The target is a GYD domain-containing protein.

Target sequence: MLFMSLLSPKGKGREAIDYLKRLKAPKGITIHDVYVTIGRYDGVVVFEAPTPKTAMSFVVDVGIKTGYLIETLSAVPAKEV

Starting binder: HDEFEFEFEFESADEMARYILSQMRQLATFSELDGDRELREAVRRARREFRSSDPDEDELREYFEQLRQFHEAFMESDQ

This is the structural model for those sequences.
């Protein structure tokens, strides 16, 4: 299953960006892309997980480590619809 | 490890409230994707109640515990 997590700033710092630059995929997660963004969000993580439970565990961990508030979207490539 | 047994350091009650609201929203979304409509509706109902409340410190801790219970129910679901 393909997911896109949008990272909202909480006013916490520069260390969150460094964490994103070093983000490692835990077991079961495939990270396709990590973006540092300019605008409403500070970053985007595009990843795959086998189940919603595995995805939720990953997203919660990223939120704890970065201090970002995270919105997660389930995604399908546009060519596949 | 259970992610909700991780040490949380909130700088304010407002920060804690925003985290709880955000996490309940995520749990409802993930419950829907997992096909657990009953859990989704329970989470959405609790979030509405929380959003309309003006919780004191003890009530805020109770909502955080409720969030933990919802997360546990989600992870233990056989969907």
């Amino acid at each position: 299953m393909l997911f896109m997590s949008l990272l909202s700033p909480k006013g916490k710092g520069r260390e969150a960006i460094d964490y994103l630059k070093r983000l490692k995929a835990p077991k079961g997660i495939t990270i396709h892309d990590v973006y540092v963004t300019i605008g409403r969000y500070d970053g985007v993580v595009v990843f795959e997980a086998p189940t919603p439970k595995t995805a939720m565990s990953f997203v919660v961990d990223v939120g704890i480590k970065t201090g970002y508030l995270i919105e997660t979207l389930s995604a399908v490539p546009a060519k596949e619809v | 490890h259970d992610e909700f047994e991780f040490e949380f350091e909130f700088e304010s009650a407002d920060e804690m409230a925003r985290y709880i609201l955000s996490q309940m929203r995520q749990l409802a979304t993930f419950s829907e994707l997992d096909g657990d409509r009953e859990l989704r509706e329970a989470v959405r109902r609790a979030r509405r109640e929380f959003r309309s409340s003006d919780p004191d410190e003890d009530e805020l801790r109770e909502y955080f515990e409720q969030l933990r219970q919802f997360h546990e129910a989600f992870m233990e679901s056989d969907q």

Every structure and binding outcome here is a computed prediction, with no laboratory measurement behind it.

## Position 27

What happens when the binder's leucine 27 changes to phenylalanine? The predicted loss is large, so the starting design remains the baseline. Leu27, in the first helix, rests against the target's Met56. With phenylalanine there, the complex cannot be modelled with confidence, perhaps because the rigid ring needs more room than the site offers.

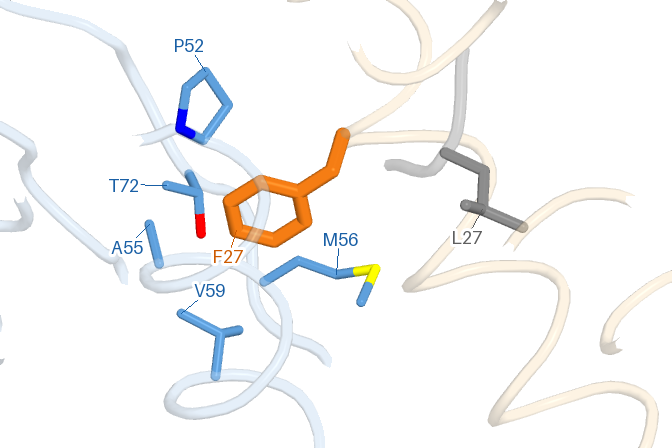
Leucine 27 to phenylalanine near the target's Met56 and Val59, with the old side chain gray, the new one orange and target residues blue. Here and below, any dashes link polar atoms that lie close in one sampled model; only those that persist from model to model count as bonds in the text.

## Positions 3 and 22

How does the binder fare with glutamate 3 to phenylalanine and serine 22 to threonine? Predicted binding is essentially unchanged, and the baseline stays. In the opening loop, Phe3 lies against the target's Val60 and Ile64, where glutamate only grazed Ile64. Thr22, in the first helix, trades faint contact with the target's Leu69 and Ile70 for packing on Glu71. The binder's Arg25 gains a salt bridge to that glutamate, but its Gln26 leaves the target's Met56, so the changes may cancel.

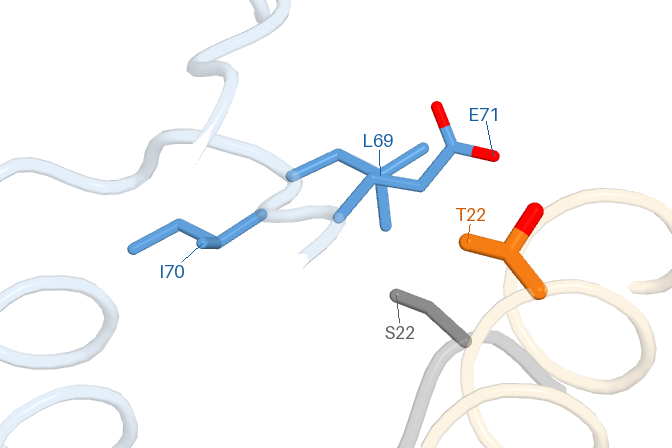
Serine 22 to threonine beside the target's Leu69, Ile70 and Glu71.

## Positions 3 and 22 again

What about glutamate 3 to leucine with serine 22 to asparagine? This is a better predicted binder and becomes the baseline. Leu3 finds no lasting contact, while Asn22 packs against the target's Leu69 and Ile70 and hydrogen-bonds to the Ile70 backbone. An amide suits the exposed backbone of a strand. The binder's loop also engages: Glu7 forms a backbone hydrogen bond with the target's Ile64 and touches Lys65, and Phe8 meets Gly67. Either substitution could contribute.

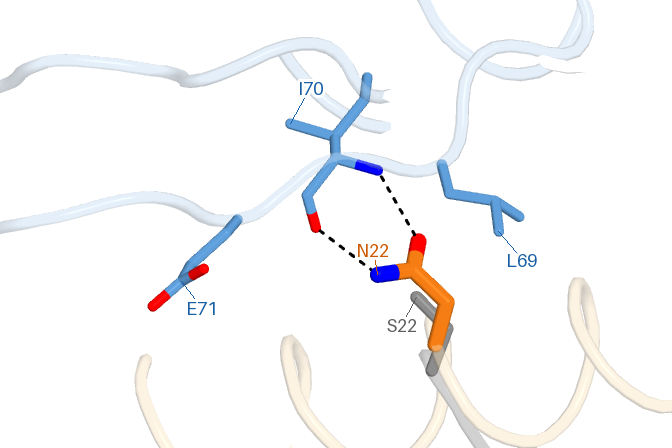
Serine 22 to asparagine with the target's Leu69, Ile70 and Glu71.

## Positions 18 and 19

What comes of arginine 18 to phenylalanine plus tyrosine 19 to asparagine? The pair is predicted to diminish binding sharply and is dropped. Both new first-helix residues touch the target's Leu69, which tyrosine already contacted and arginine only brushed. However, the binder's Glu7 and Phe8 lose their recent contacts, suggesting that the original residues help position the loop.

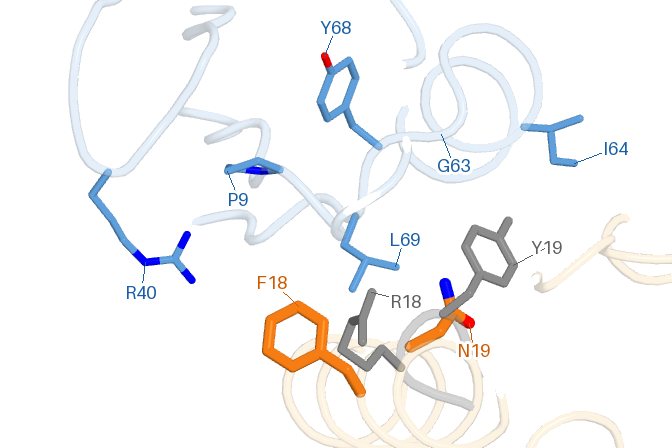
Arginine 18 to phenylalanine and tyrosine 19 to asparagine near the target's Ile64, Tyr68 and Leu69.

## Positions 30 and 77

How do phenylalanine 30 to glutamate and serine 77 to glutamate affect the design? The result is a far poorer predicted binder, and the baseline stands. Phe30, in the first helix, fills a largely hydrophobic pocket formed by the target's Phe3, Pro52, Ala55, Met56 and Thr72. Ser77, in the tail, makes a backbone hydrogen bond to the target's Lys53. The variant has no reliable binding geometry. Burying a charge in the pocket is a likely cause, though it is not tested alone.

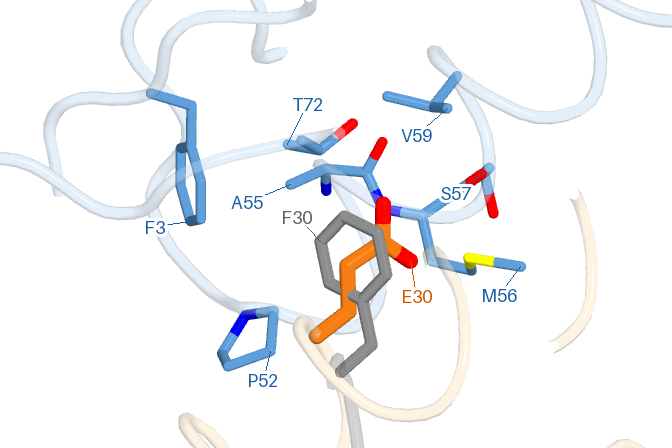
Phenylalanine 30 to glutamate, overlaid on the earlier pose, among the target's Phe3, Pro52, Ala55, Met56 and Thr72.

## Position 29

What does threonine 29 to phenylalanine do? It is predicted to boost binding and joins the baseline. Threonine hardly reached the target's Thr72, whereas the ring extends from the first helix across Phe3, Thr72, Leu73 and Ser74. The binder's Leu33 also shifts from the target's Ser74 to Phe3. Covering more strand surface with a broad nonpolar side chain probably explains the gain.

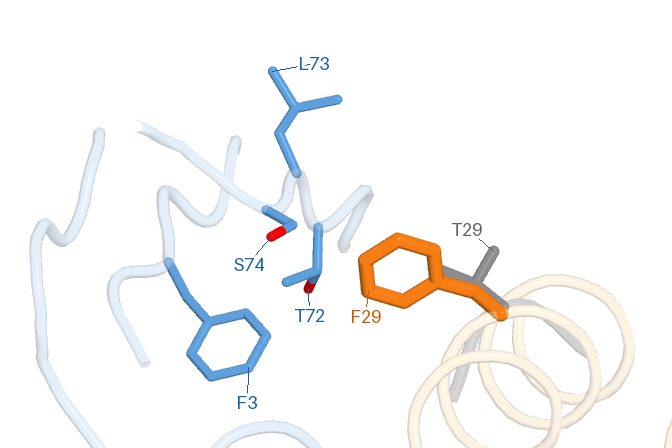
Threonine 29 to phenylalanine against the target's Phe3, Thr72, Leu73 and Ser74.

## Position 22

What if asparagine 22 goes to methionine? This is expected to hurt binding, so asparagine stays. Methionine packs on the target's Glu71, giving up both Leu69 and the Ile70 backbone hydrogen bond, which its side chain cannot donate. The binder's Gln26 also shifts its packing from the target's Met56 and Ile70 to Glu71 and Thr72. The result suggests that asparagine's hydrogen bond matters.

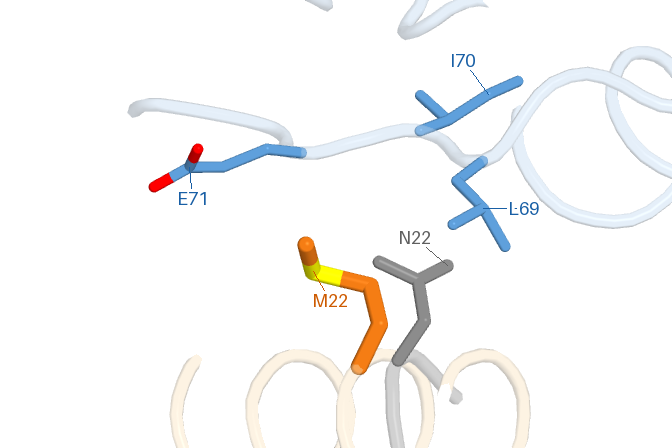
Asparagine 22 to methionine beside the target's Leu69, Ile70 and Glu71.

## Positions 15 and 30

What follows from glutamate 15 to tyrosine and phenylalanine 30 to lysine? A large predicted loss leaves the baseline in place. No dependable complex emerges. Tyrosine cannot keep the salt bridge from the first helix to the target's Lys10, and lysine puts a charge where Phe30 filled the hydrophobic pocket. Either could be responsible.

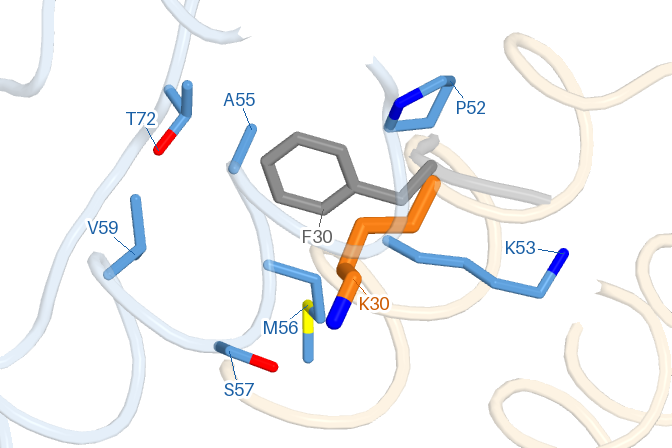
Phenylalanine 30 to lysine, overlaid on the earlier pose, near the target's Pro52, Ala55, Met56 and Thr72.

## Position 26

How does glutamine 26 to glutamate turn out? It brings a predicted gain and is carried forward. From the first helix, glutamine packed against the target's Met56 and Ile70 and hydrogen-bonded to Thr72. Glutamate packs on Glu71 and Thr72, keeps that bond and adds another to the Thr72 backbone. A carboxylate can accept hydrogen bonds from both a hydroxyl and a backbone NH, which plausibly gives it a firmer hold.

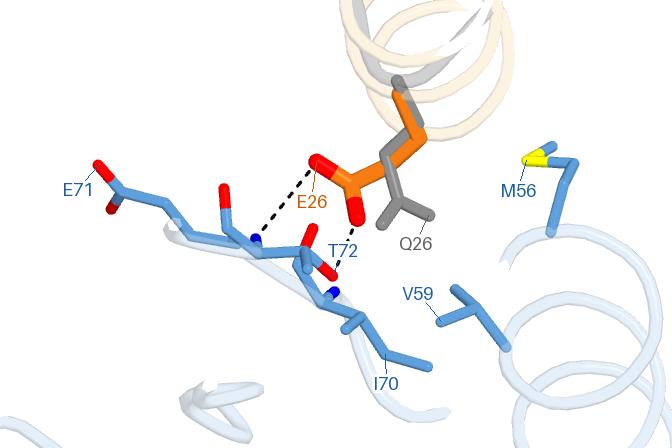
Glutamine 26 to glutamate with the target's Met56, Ile70, Glu71 and Thr72.

## Positions 74 and 79

What is the effect of phenylalanine 74 to leucine with glutamine 79 to lysine? The design is a poorer predicted binder and is set aside. In the third helix, Phe74 spans the target's Pro52, Lys53 and Met56, but leucine reaches only Met56. At the binder's tip, Lys79 loses glutamine's fleeting touch with the target's Lys53. New packing by the binder's Asp34 on Lys53, and by its Met75 on Met56 and Ser57, apparently fails to compensate.

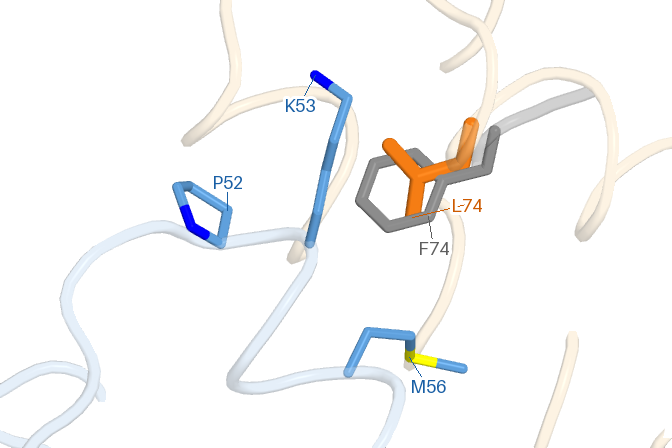
Phenylalanine 74 to leucine beside the target's Pro52, Lys53 and Met56.

## Positions 26 and 33

Where do glutamate 26 to histidine and leucine 33 to methionine lead? They are expected to hurt binding badly, and neither is kept. His26 retains a hydrogen bond to the target's Thr72, but switches its backbone partner to Ile70 and packs against Met56, Val59 and Ile70. Met33, in the first helix, exchanges the target's Met1 for Ser74. The binder's Phe30 also loses the target's Thr72, and its His71 loses Met56. The interface seems to fit less well, though the blame cannot be divided.

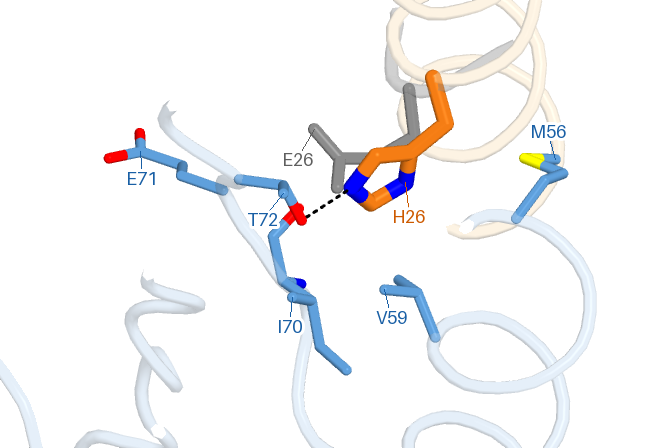
Glutamate 26 to histidine among the target's Met56, Val59, Ile70 and Thr72.

## Position 33

What does leucine 33 to phenylalanine bring? A predicted loss, so leucine remains. The ring keeps leucine's contacts with the target's Met1, Phe3 and Pro52 and adds Ser74. In the binder's loop, Phe4 gains the target's Val60 while Phe6 loses Ile64. These contacts do not clearly explain the outcome.

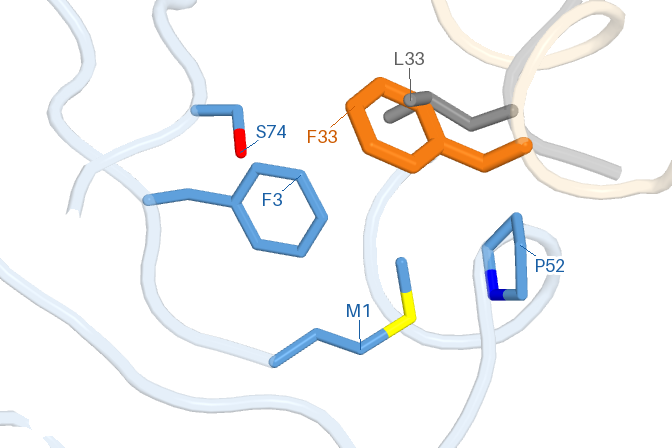
Leucine 33 to phenylalanine with the target's Met1, Phe3, Pro52 and Ser74.

## Positions 9 and 26

How about glutamate 9 to methionine together with glutamate 26 to alanine? The pair is predicted to diminish binding, and the baseline holds. Loop position 9 has no consistent target contact with either side chain. Ala26 touches only the target's Met56, and both hydrogen bonds to Thr72 disappear, which is the likelier cause. The binder's Leu3 also loses a contact it has picked up with the target's Val60.

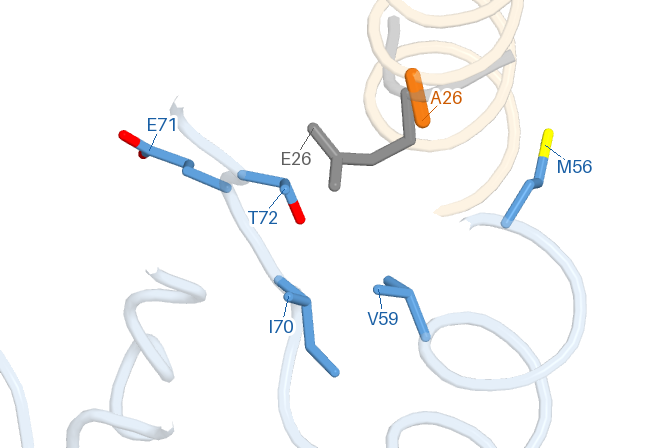
Glutamate 26 to alanine near the target's Met56, Glu71 and Thr72.

## Positions 5 and 23

What happens with glutamate 5 to arginine and glutamine 23 to glutamate? This is a much poorer predicted binder, with no trustworthy placement on the target, and it is discarded. Glu5, in the loop, had no stable contact, and Gln23, in the first helix, only skimmed the target's Met56 and Val60. A charge beside those nonpolar residues may be costly, but such sparse contacts leave the cause open.

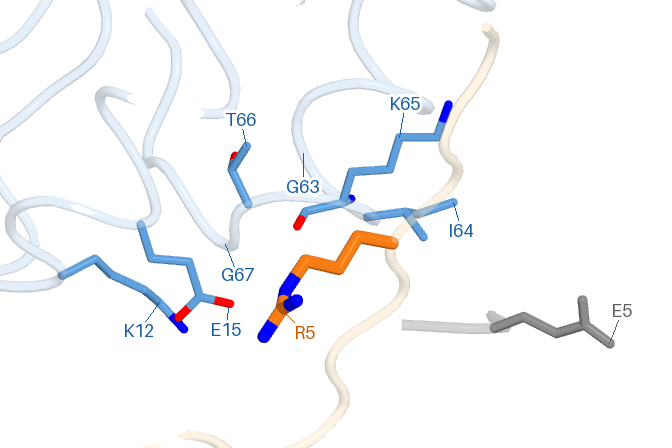
Glutamate 5 to arginine, overlaid on the earlier pose, near the target's Lys12, Ile64 and Lys65.

## Position 74

What does phenylalanine 74 to leucine do alone? It is expected to hurt, so phenylalanine stays. Leucine again keeps the target's Met56 and loses Pro52 and Lys53, while the binder's Asp34 gains packing on Lys53. The substitution is thus enough for a predicted loss without Lys79, probably because leucine covers less of the target's helix.

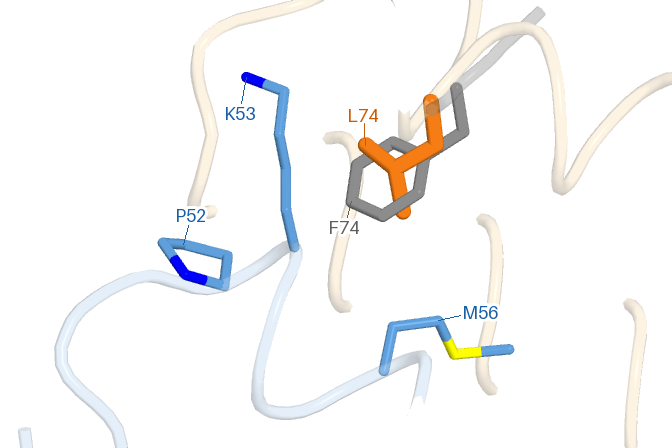
Phenylalanine 74 to leucine alone, with the target's Pro52, Lys53 and Met56.

## Positions 30 and 79

How does the design respond to phenylalanine 30 to methionine and glutamine 79 to asparagine? It is a better predicted binder and becomes the baseline. Met30 touches the same pocket residues as phenylalanine, and its flexible nonpolar chain may fit them more comfortably. Asn79, like glutamine, only grazes the target's Lys53, but the binder's Ser77 gains a further hydrogen bond to that lysine. The credit cannot be assigned to either substitution.

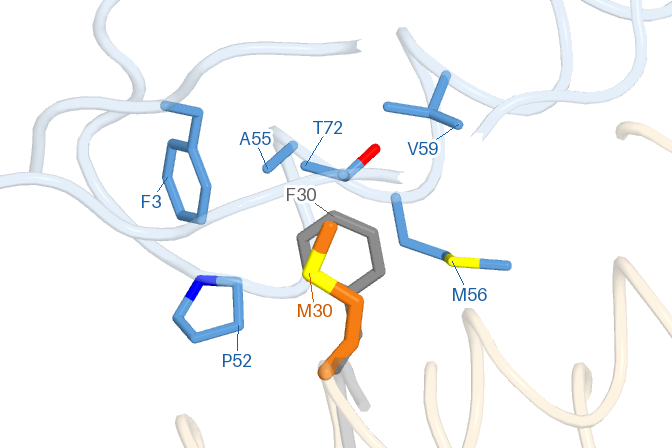
Phenylalanine 30 to methionine among the target's Phe3, Pro52, Ala55, Met56 and Thr72.

## Positions 22 and 30

What results from asparagine 22 to tyrosine and methionine 30 to valine? The predicted loss is steep, and both are rejected. Tyr22 lies against the target's Leu69 and Glu71 without the Ile70 backbone hydrogen bond. Short, branched Val30 reaches only Met56 in the target's pocket. Both anchors appear compromised, despite new packing between the binder's Arg18 and the target's Leu69.

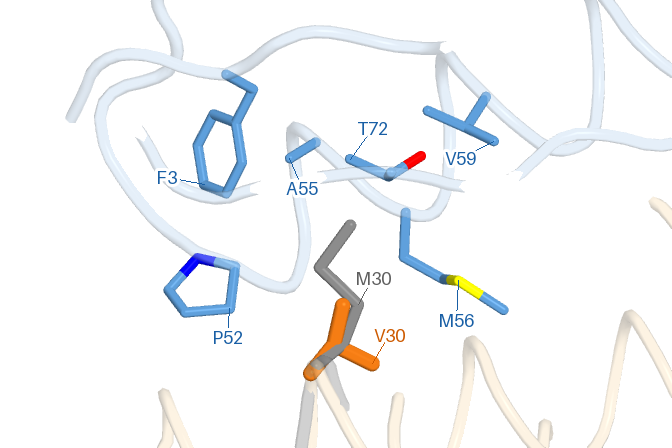
Methionine 30 to valine near the target's Phe3, Pro52, Met56 and Thr72.

## Position 55

What about the binder's proline 55 to leucine? It is predicted to diminish binding greatly, so proline stays. Neither residue makes sustained target contact from this loop, although the binder's Leu33 loses the target's Ser74. The contacts explain little; proline's rigidity may help hold the binder's shape.

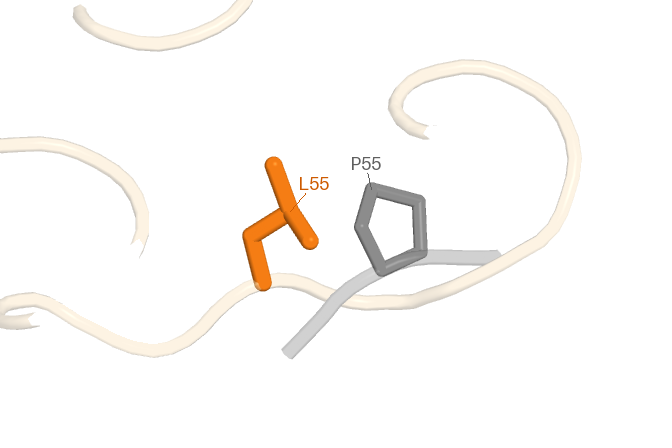
Proline 55 to leucine, with no target residue close enough to draw.

## The best design

The overall best carries Leu3, Asn22, Glu26, Phe29, Met30 and Asn79. It is a far better predicted binder than the start, with a confidently modelled interface.

Final binder: HDLFEFEFEFESADEMARYILNQMRELAFMSELDGDRELREAVRRARREFRSSDPDEDELREYFEQLRQFHEAFMESDN

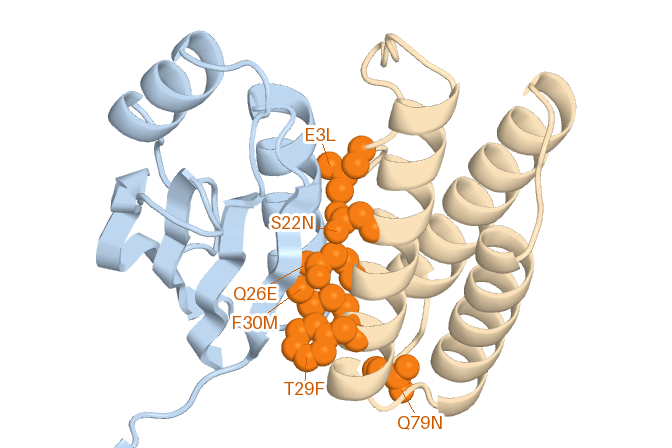
The whole complex, with the target pale blue, the binder pale orange and side chains that differ from the start as orange spheres.

## What this target wants

The predictions favor a first helix that combines hydrophobic packing with hydrogen bonds to a target strand. Binder position 30 suits a long or large nonpolar side chain, methionine or phenylalanine, in the pocket around the target's Phe3, Pro52 and Met56. Phe29 covers the neighboring strand, and leucine is preferred at 27 and 33. The polar anchors are Asn22, bonded to the target's Ile70 backbone, and Glu26, bonded to Thr72.

In the third helix, the predictions favor an aromatic ring at 74 across the target's Pro52, Lys53 and Met56, while the binder's Asp34 and Ser77 hold Lys53. They argue against phenylalanine at 27 or 33, removing the polar anchors, and replacing the binder's Pro55 with leucine. Charged or short side chains at 30 also look unfavorable, although each is tested only alongside another substitution.